The target is a protein-tyrosine-phosphatase from the Cyanobacteriota/Melainabacteria group.

Target sequence: MAIPNFKTVNEWLYRGGQPDKDGFAQLKDLGVKTIVCLRRSTEIRSVQRKEAEAMGFEYISIPLSYFNFPSDAEVEKFFSIVNSPTRRPVFVHCKHGSDRTGMMIAFYRMTNDGWSVEEAYAEMESSGFHKMFVYHYKFAVFRYARRLALKQSNGSS

Starting minibinder sequence: MTDLERLEKEFEELLEWIKKAPKEFIKILKNGKNGKDPIVKFAKNSFKNAIEGFLEFFADVLEAEKR

Computed backbone of the complex, before any changes:
Amino acid sequence: MAIPNFKTVNEWLYRGGQPDKDGFAQLKDLGVKTIVCLRRSTEIRSVQRKEAEAMGFEYISIPLSYFNFPSDAEVEKFFSIVNSPTRRPVFVHCKHGSDRTGMMIAFYRMTNDGWSVEEAYAEMESSGFHKMFVYHYKFAVFRYARRLALKQSNGSS
Amino acid sequence: MTDLERLEKEFEELLEWIKKAPKEFIKILKNGKNGKDPIVKFAKNSFKNAIEGFLEFFADVLEAEKR
Repeated sequence: MAIPNFKTVNEWLYRGGQPDKDGFAQLKDLGVKTIVCLRRSTEIRSVQRKEAEAMGFEYISIPLSYFNFPSDAEVEKFFSIVNSPTRRPVFVHCKHGSDRTGMMIAFYRMTNDGWSVEEAYAEMESSGFHKMFVYHYKFAVFRYARRLALKQSNGSS
Repeated sequence: MTDLERLEKEFEELLEWIKKAPKEFIKILKNGKNGKDPIVKFAKNSFKNAIEGFLEFFADVLEAEKR
């Protein structure tokens, strides 16, 4: 498929897997301004940034490892991009659009949309999360939810 | 759902995953798609990370109960 696992998150945010050439053209037609790539440089063609920029996209890399939890800095960088009106609409992707993308969108849902951890994780599962192989991403989402709840409790309780 | 109820649920789900995951990794090894060393490393990291994720969740619950 031109964009595997392609989904609309909201009015200014799309998600999916790695686009092929036709997939990048489809993103251009949708009016996407900014592409956020969560893949590591060793996973992608070396010319991908150059080709995306030649088509007029802003191309931003936030490479995530399958082996580690994402850092607070990586999550905050993603939020700063999505929350910048001049960069919208944004497309965020990894390889399949299900694991690294799904986890990052789960964080977004809880922080920006006020979703419960159950709602965010259910969307992650329904979007193809490979729980069998990256099970720790489940705990990353649950831990994020607890940390967010502690901030709210400390500020209001 | 209470933190204790969620901890118990997550522990039970982790146990079910531990029962199933070795068979899934062995299937990948037998298919021979890539060199076997990267698959073995991936499987070790997957198990390690799942257990560490649970332990971090458990530790967070304990810290909340301490308060």

All structures and outcomes here are computed predictions, and none has been tested by experiment.

## Mutant 1: F54A

With F54A, in helix 2, the binder is predicted to bind more weakly than the starting design, which remains the reference (the best design so far). Both side chains contact the target's F139, but a methyl group offers much less surface than an aromatic ring, which probably explains the loss. New contacts from the binder's F57 and V61 do not make up for it.

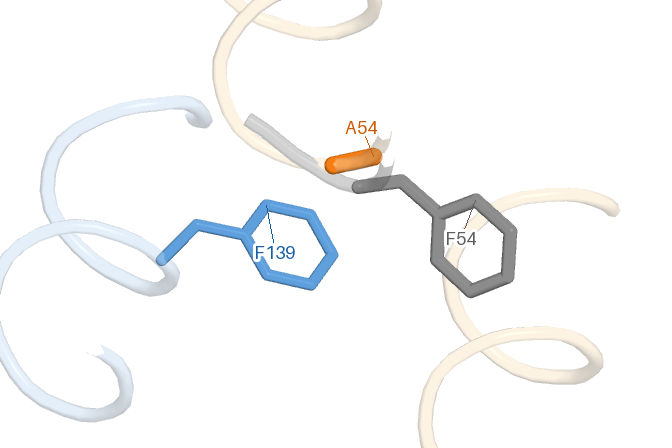
F54A beside the target's F139, with the old side chain in gray, the new one in orange and the target in blue. Each close-up shows one of several predicted models, with close polar atoms joined by dashes; a bond that most other predictions lack is treated as absent in the text.

## Mutant 2: F42A

F42A, further back in helix 2, also weakens predicted binding and is dropped. In the reference, the binder's F42 rests against the target's F67 and F133. With alanine there, the binder cannot be placed reliably on the target. These rings seem to need a sizeable hydrophobic partner.

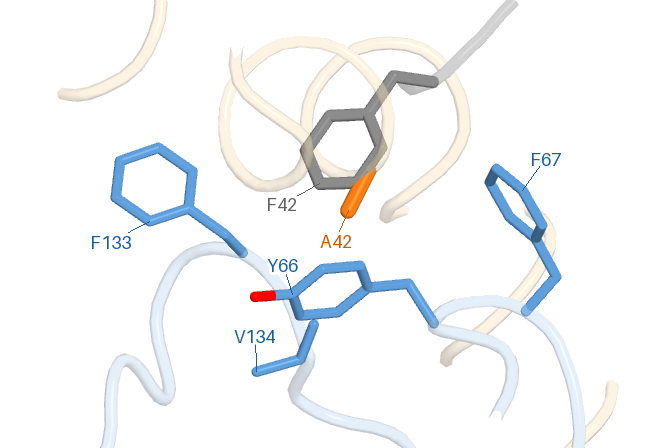
F42A with the target's Y66, F67, F133 and V134.

## Mutant 3: N49A

The helix 2 mutant N49A is predicted to bind more tightly and becomes the reference. Alanine gives up asparagine's hydrogen bond to the backbone of the target's F67 but still touches F67 and H136. Elsewhere, the binder's L14, F57 and D60 gain contacts with the target's F139, F142 and R143, respectively. Alanine favors helices and has no polar group to strip of water, which may be worth more than the lost bond.

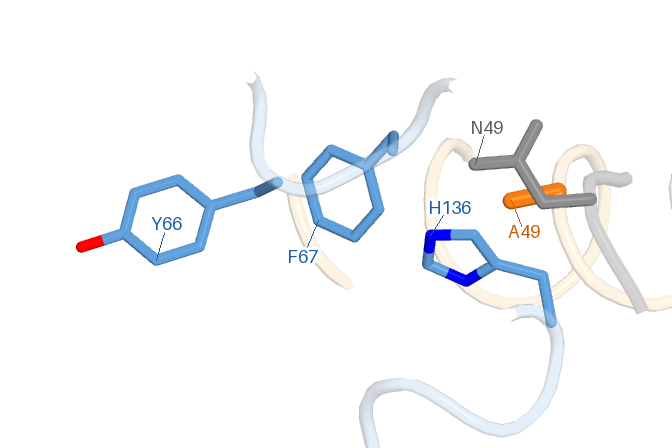
N49A with the target's Y66, F67 and H136.

## Mutant 4: F42M

F42M leaves predicted binding about the same, so the reference keeps its phenylalanine. Methionine holds on to the target's F133 but loses F67, while the binder's S46 settles against F133. A long, flexible hydrophobic side chain can apparently stand in for the ring where alanine cannot.

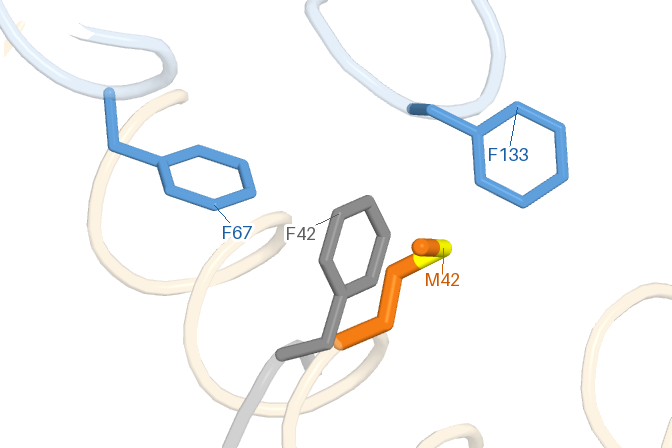
F42M beside the target's F67 and F133.

## Mutant 5: A21R

A21R, in helix 1, is predicted to bind far more weakly and is discarded. The original alanine just grazes the target's M132, and the mutant has no dependable bound arrangement to inspect. A likely cause is that a long, charged side chain fits poorly next to the target's hydrophobic M132 and F133.

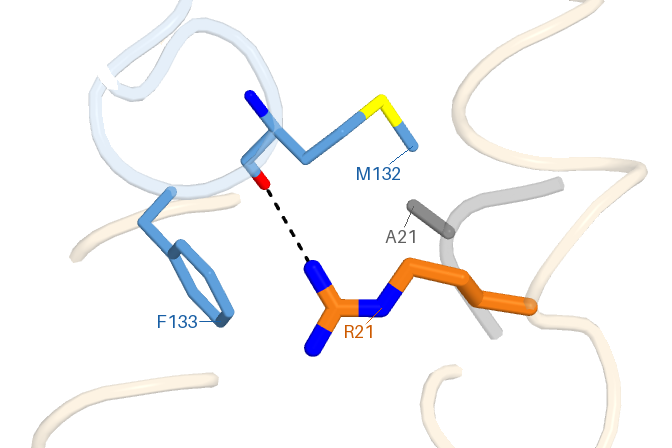
A21R with the target's M132 and F133.

## Mutant 6: F25I

Predicted binding weakens with F25I, in helix 1, and the reference stands. The binder's F25 lies against the target's F133, whereas isoleucine makes no consistent contact with the target. Being hydrophobic does not seem to be enough here: the shorter, branched side chain probably lacks the reach and flat face of the ring.

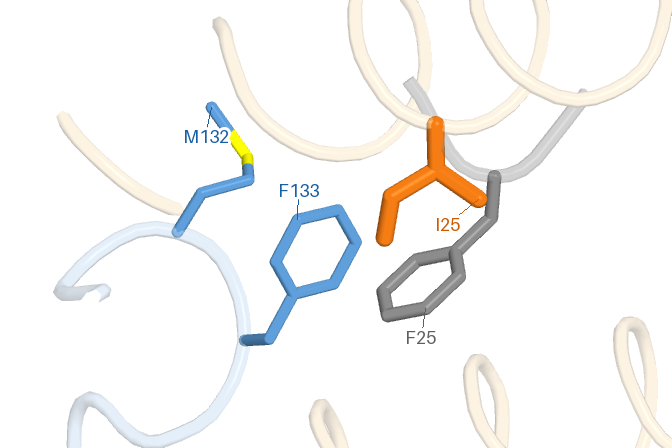
F25I with the target's M132 and F133.

## Mutant 7: G53M

The G53M mutant, altered in helix 2, is predicted to bind more weakly and is set aside. Glycine only brushes the target's F69 and F139, while methionine contacts both, plus N68 and H136. However, the binder's D60 loses its contact and salt bridge with the target's R143. The added bulk may prop the helix away from its preferred position, so more contacts need not mean a better fit.

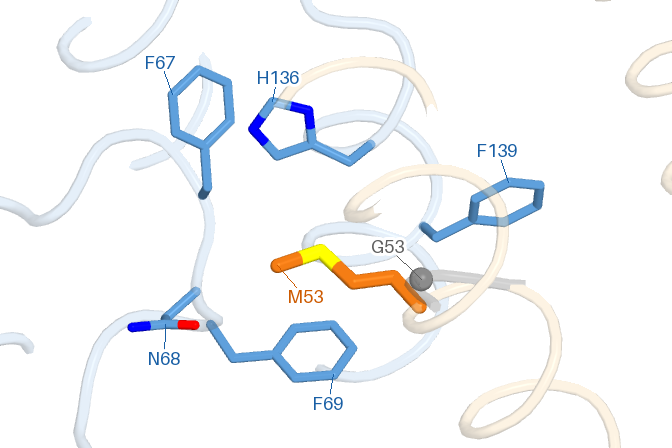
G53M among the target's F67, N68, F69, H136 and F139.

## Mutant 8: E10P

E10P, in helix 1, makes predicted binding far weaker and is not kept. Glutamate forms a salt bridge with the target's K138 and touches F139 and F142, while proline only skims F139. The salt bridges from the binder's D3 and R6 to the target's R146 and E118 also disappear. Proline cannot donate a backbone hydrogen bond, so it plausibly distorts this stretch of helix.

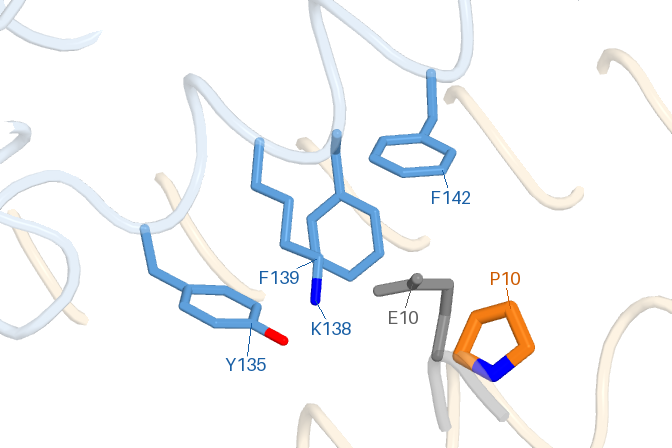
E10P with the target's Y135, K138, F139 and F142.

## Mutant 9: R6M and E56I

Together, R6M in helix 1 and E56I in helix 2 are predicted to tighten binding, and both enter the reference. The binder's R6 pairs with the target's E118 and touches F142, whereas methionine lies against the target's R146. At binder position 56, isoleucine keeps the contact with the target's F69 and replaces a salt bridge to R143 with side-chain packing.

Arginine's long stem can accept hydrophobic partners, and exposed salt bridges often contribute little, which may explain the gain. Neither mutation is tested alone, so neither can take the credit.

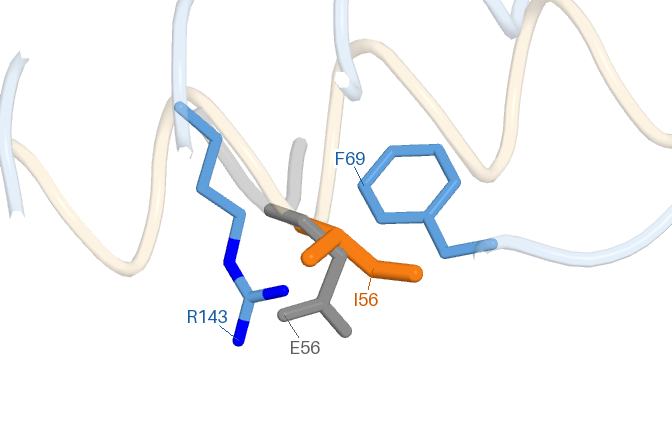
E56I beside the target's F69 and R143.

## Mutant 10: A49Y

With A49Y, the binder is predicted to bind more weakly, so alanine stays. Tyrosine meets the same target residues, F67 and H136, and the contacts alone do not explain the drop. Since alanine outperforms both asparagine and tyrosine, this spot on helix 2 may prefer a small, helix-friendly residue.

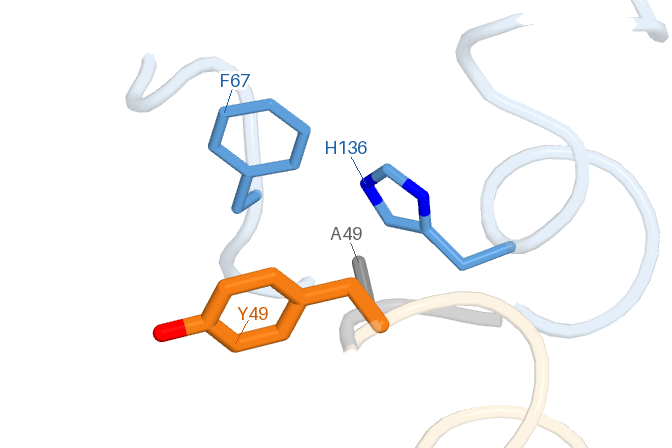
A49Y beside the target's F67 and H136.

## Mutant 11: E24D

E24D, in helix 1, makes no clear difference to predicted binding and is not carried forward. Both acidic side chains touch the target's M132, and the binder's F25 now reaches it too. The position appears to tolerate a shorter side chain with the same charge.

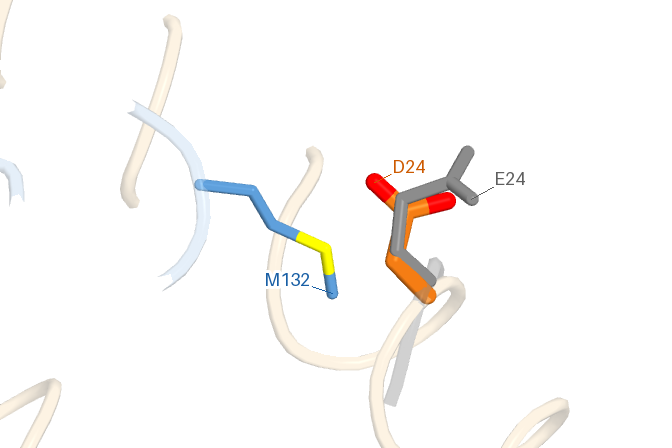
E24D next to the target's M132.

## Mutant 12: F11E

The helix 1 mutant F11E is predicted to bind about as tightly as the reference, which stays in place. Neither side chain consistently reaches the target, which probably explains why so drastic a chemical change matters so little. The binder's M6 loses its contact with the target's R146 at no evident cost.

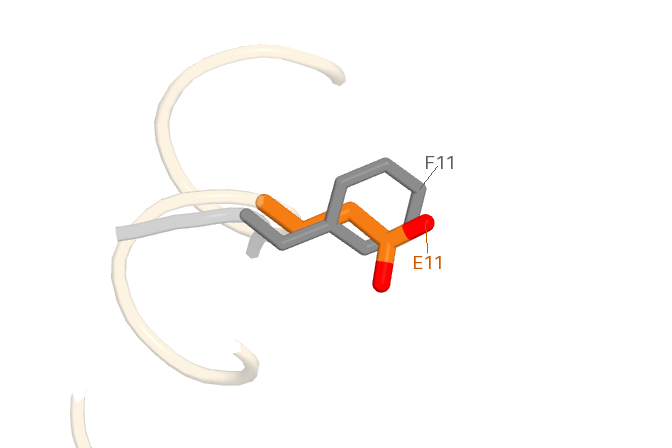
F11E, with no target residue near enough to be shown.

## Mutant 13: E13A and G53P

Combining E13A in helix 1 with G53P in helix 2 gives far weaker predicted binding, and both are dropped. In the reference, the binder's E13 forms a salt bridge with the target's K138, and its G53 sits lightly against the target's F69, H136 and F139. The mutant's placement is too uncertain to read new contacts. A proline inside a helix is a natural suspect, but removing the salt bridge could also contribute.

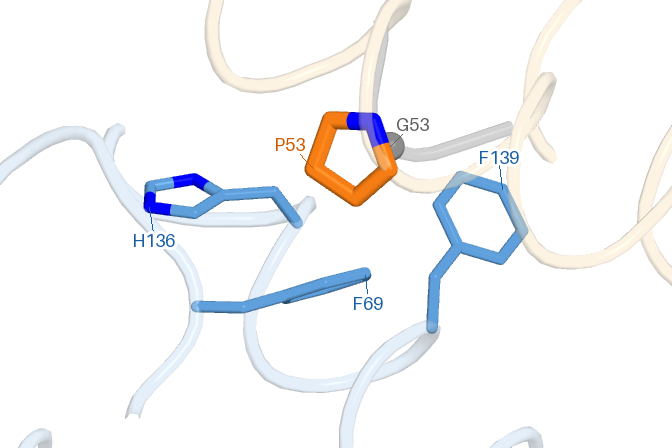
G53P with the target's F69, H136 and F139.

## Mutant 14: F42L

F42L is predicted to bind more tightly and becomes the reference. Phenylalanine at this stage touches the target's Y66, F67 and F133. Leucine gives up Y66 but retains F67 and F133, and the binder's S46 also nestles against F133.

That S46 contact appears with F42M as well, so it is unlikely to be the whole explanation. Leucine may simply fit best, offering more surface than alanine, less bulk than phenylalanine and the F67 contact that methionine misses, although alanine and methionine are tested in earlier references.

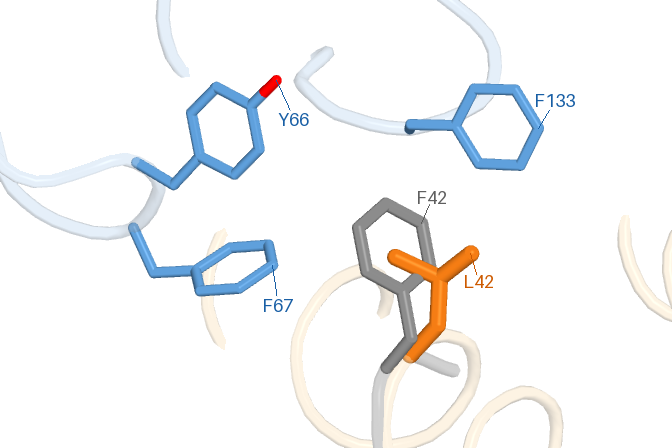
F42L with the target's Y66, F67 and F133.

## Mutant 15: F54Y and D60R

The helix 2 pair F54Y and D60R is predicted to bind far more weakly, leaving the reference unchanged. Beforehand, the binder's F54 contacts the target's F139, and its D60 forms salt bridges with the target's R143 and R147. Afterwards, no trustworthy complex emerges. Arginine at position 60 would face like charges, and tyrosine would add a hydroxyl to a hydrophobic contact. Either or both could be responsible.

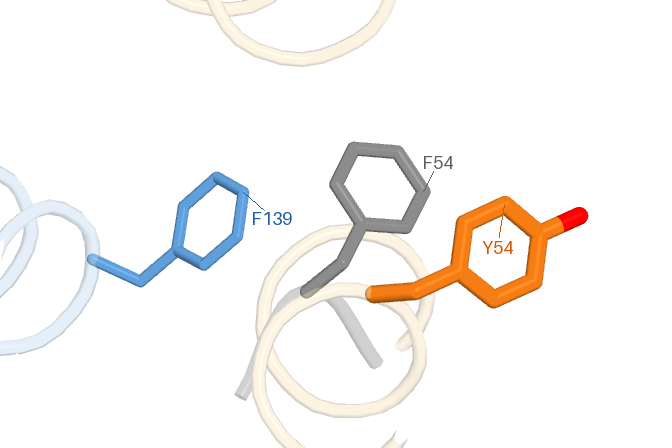
F54Y near the target's F139, with the mutant laid onto the earlier design's pose.

## Mutant 16: E10Q and K20Q

E10Q and K20Q, both in helix 1, leave predicted binding essentially unchanged and are not adopted. Binder position 10 trades its salt bridge with the target's K138 for contact with F142, while position 20 has no lasting target contact as either residue. Other changes may balance out: the binder's E13 gains a backbone hydrogen bond to the target's Y135, and its W17 loses one to the backbone of the target's M132. The charge at position 10 looks dispensable, which suggests that E10P suffers mainly from the proline.

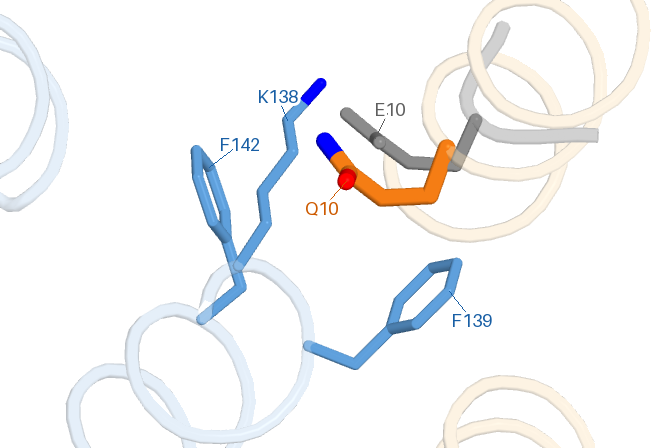
E10Q with the target's K138, F139 and F142.

## What this target wants

The best design overall is mutant 14, which carries R6M, F42L, N49A and E56I. It is predicted to bind far more tightly than the starting design, with a confidently modelled interface.

Final sequence: MTDLEMLEKEFEELLEWIKKAPKEFIKILKNGKNGKDPIVKLAKNSFKAAIEGFLIFFADVLEAEKR

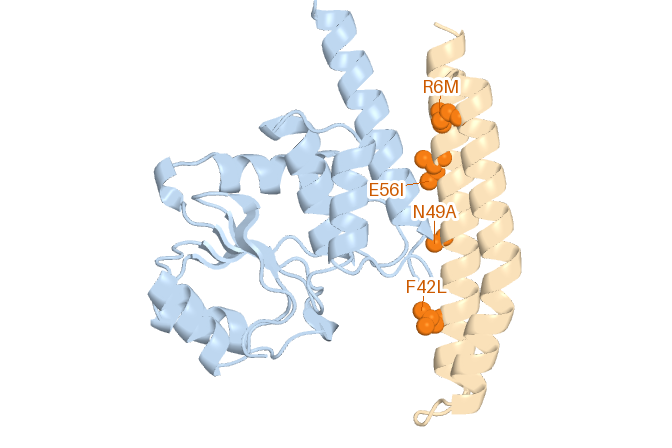
The final complex, with the target in pale blue, the binder in pale orange and the side chains that differ from the start as orange spheres.

The predictions favor a binder that covers the target's aromatic surface with hydrophobic side chains of well-matched size. Binder position 42 does best with leucine against the target's F67 and F133. Positions 25 and 54 prefer phenylalanine to the smaller residues tried, facing the target's F133 and F139, respectively. The binder's L14, W17, I28 and F57 extend this cover across the target's M132, F133, Y135 and F142, though no mutation tests them. Close to the target, small residues are favored: alanine at binder positions 21 and 49, and glycine at 53.

Around this patch, the target's K138, R143, R146 and R147 are met by the binder's acidic D3, E10, E13 and D60. Not every salt bridge seems necessary, since glutamine is tolerated at position 10 alongside K20Q, and hydrophobic M6 and I56 are favored as a pair.

The predictions argue against proline in the contact helices, bulk at binder positions 21, 49 and 53, and trimming positions 42 or 54 to alanine. A positive charge facing the target's arginines is probably also best avoided, although that evidence comes only from a double mutant.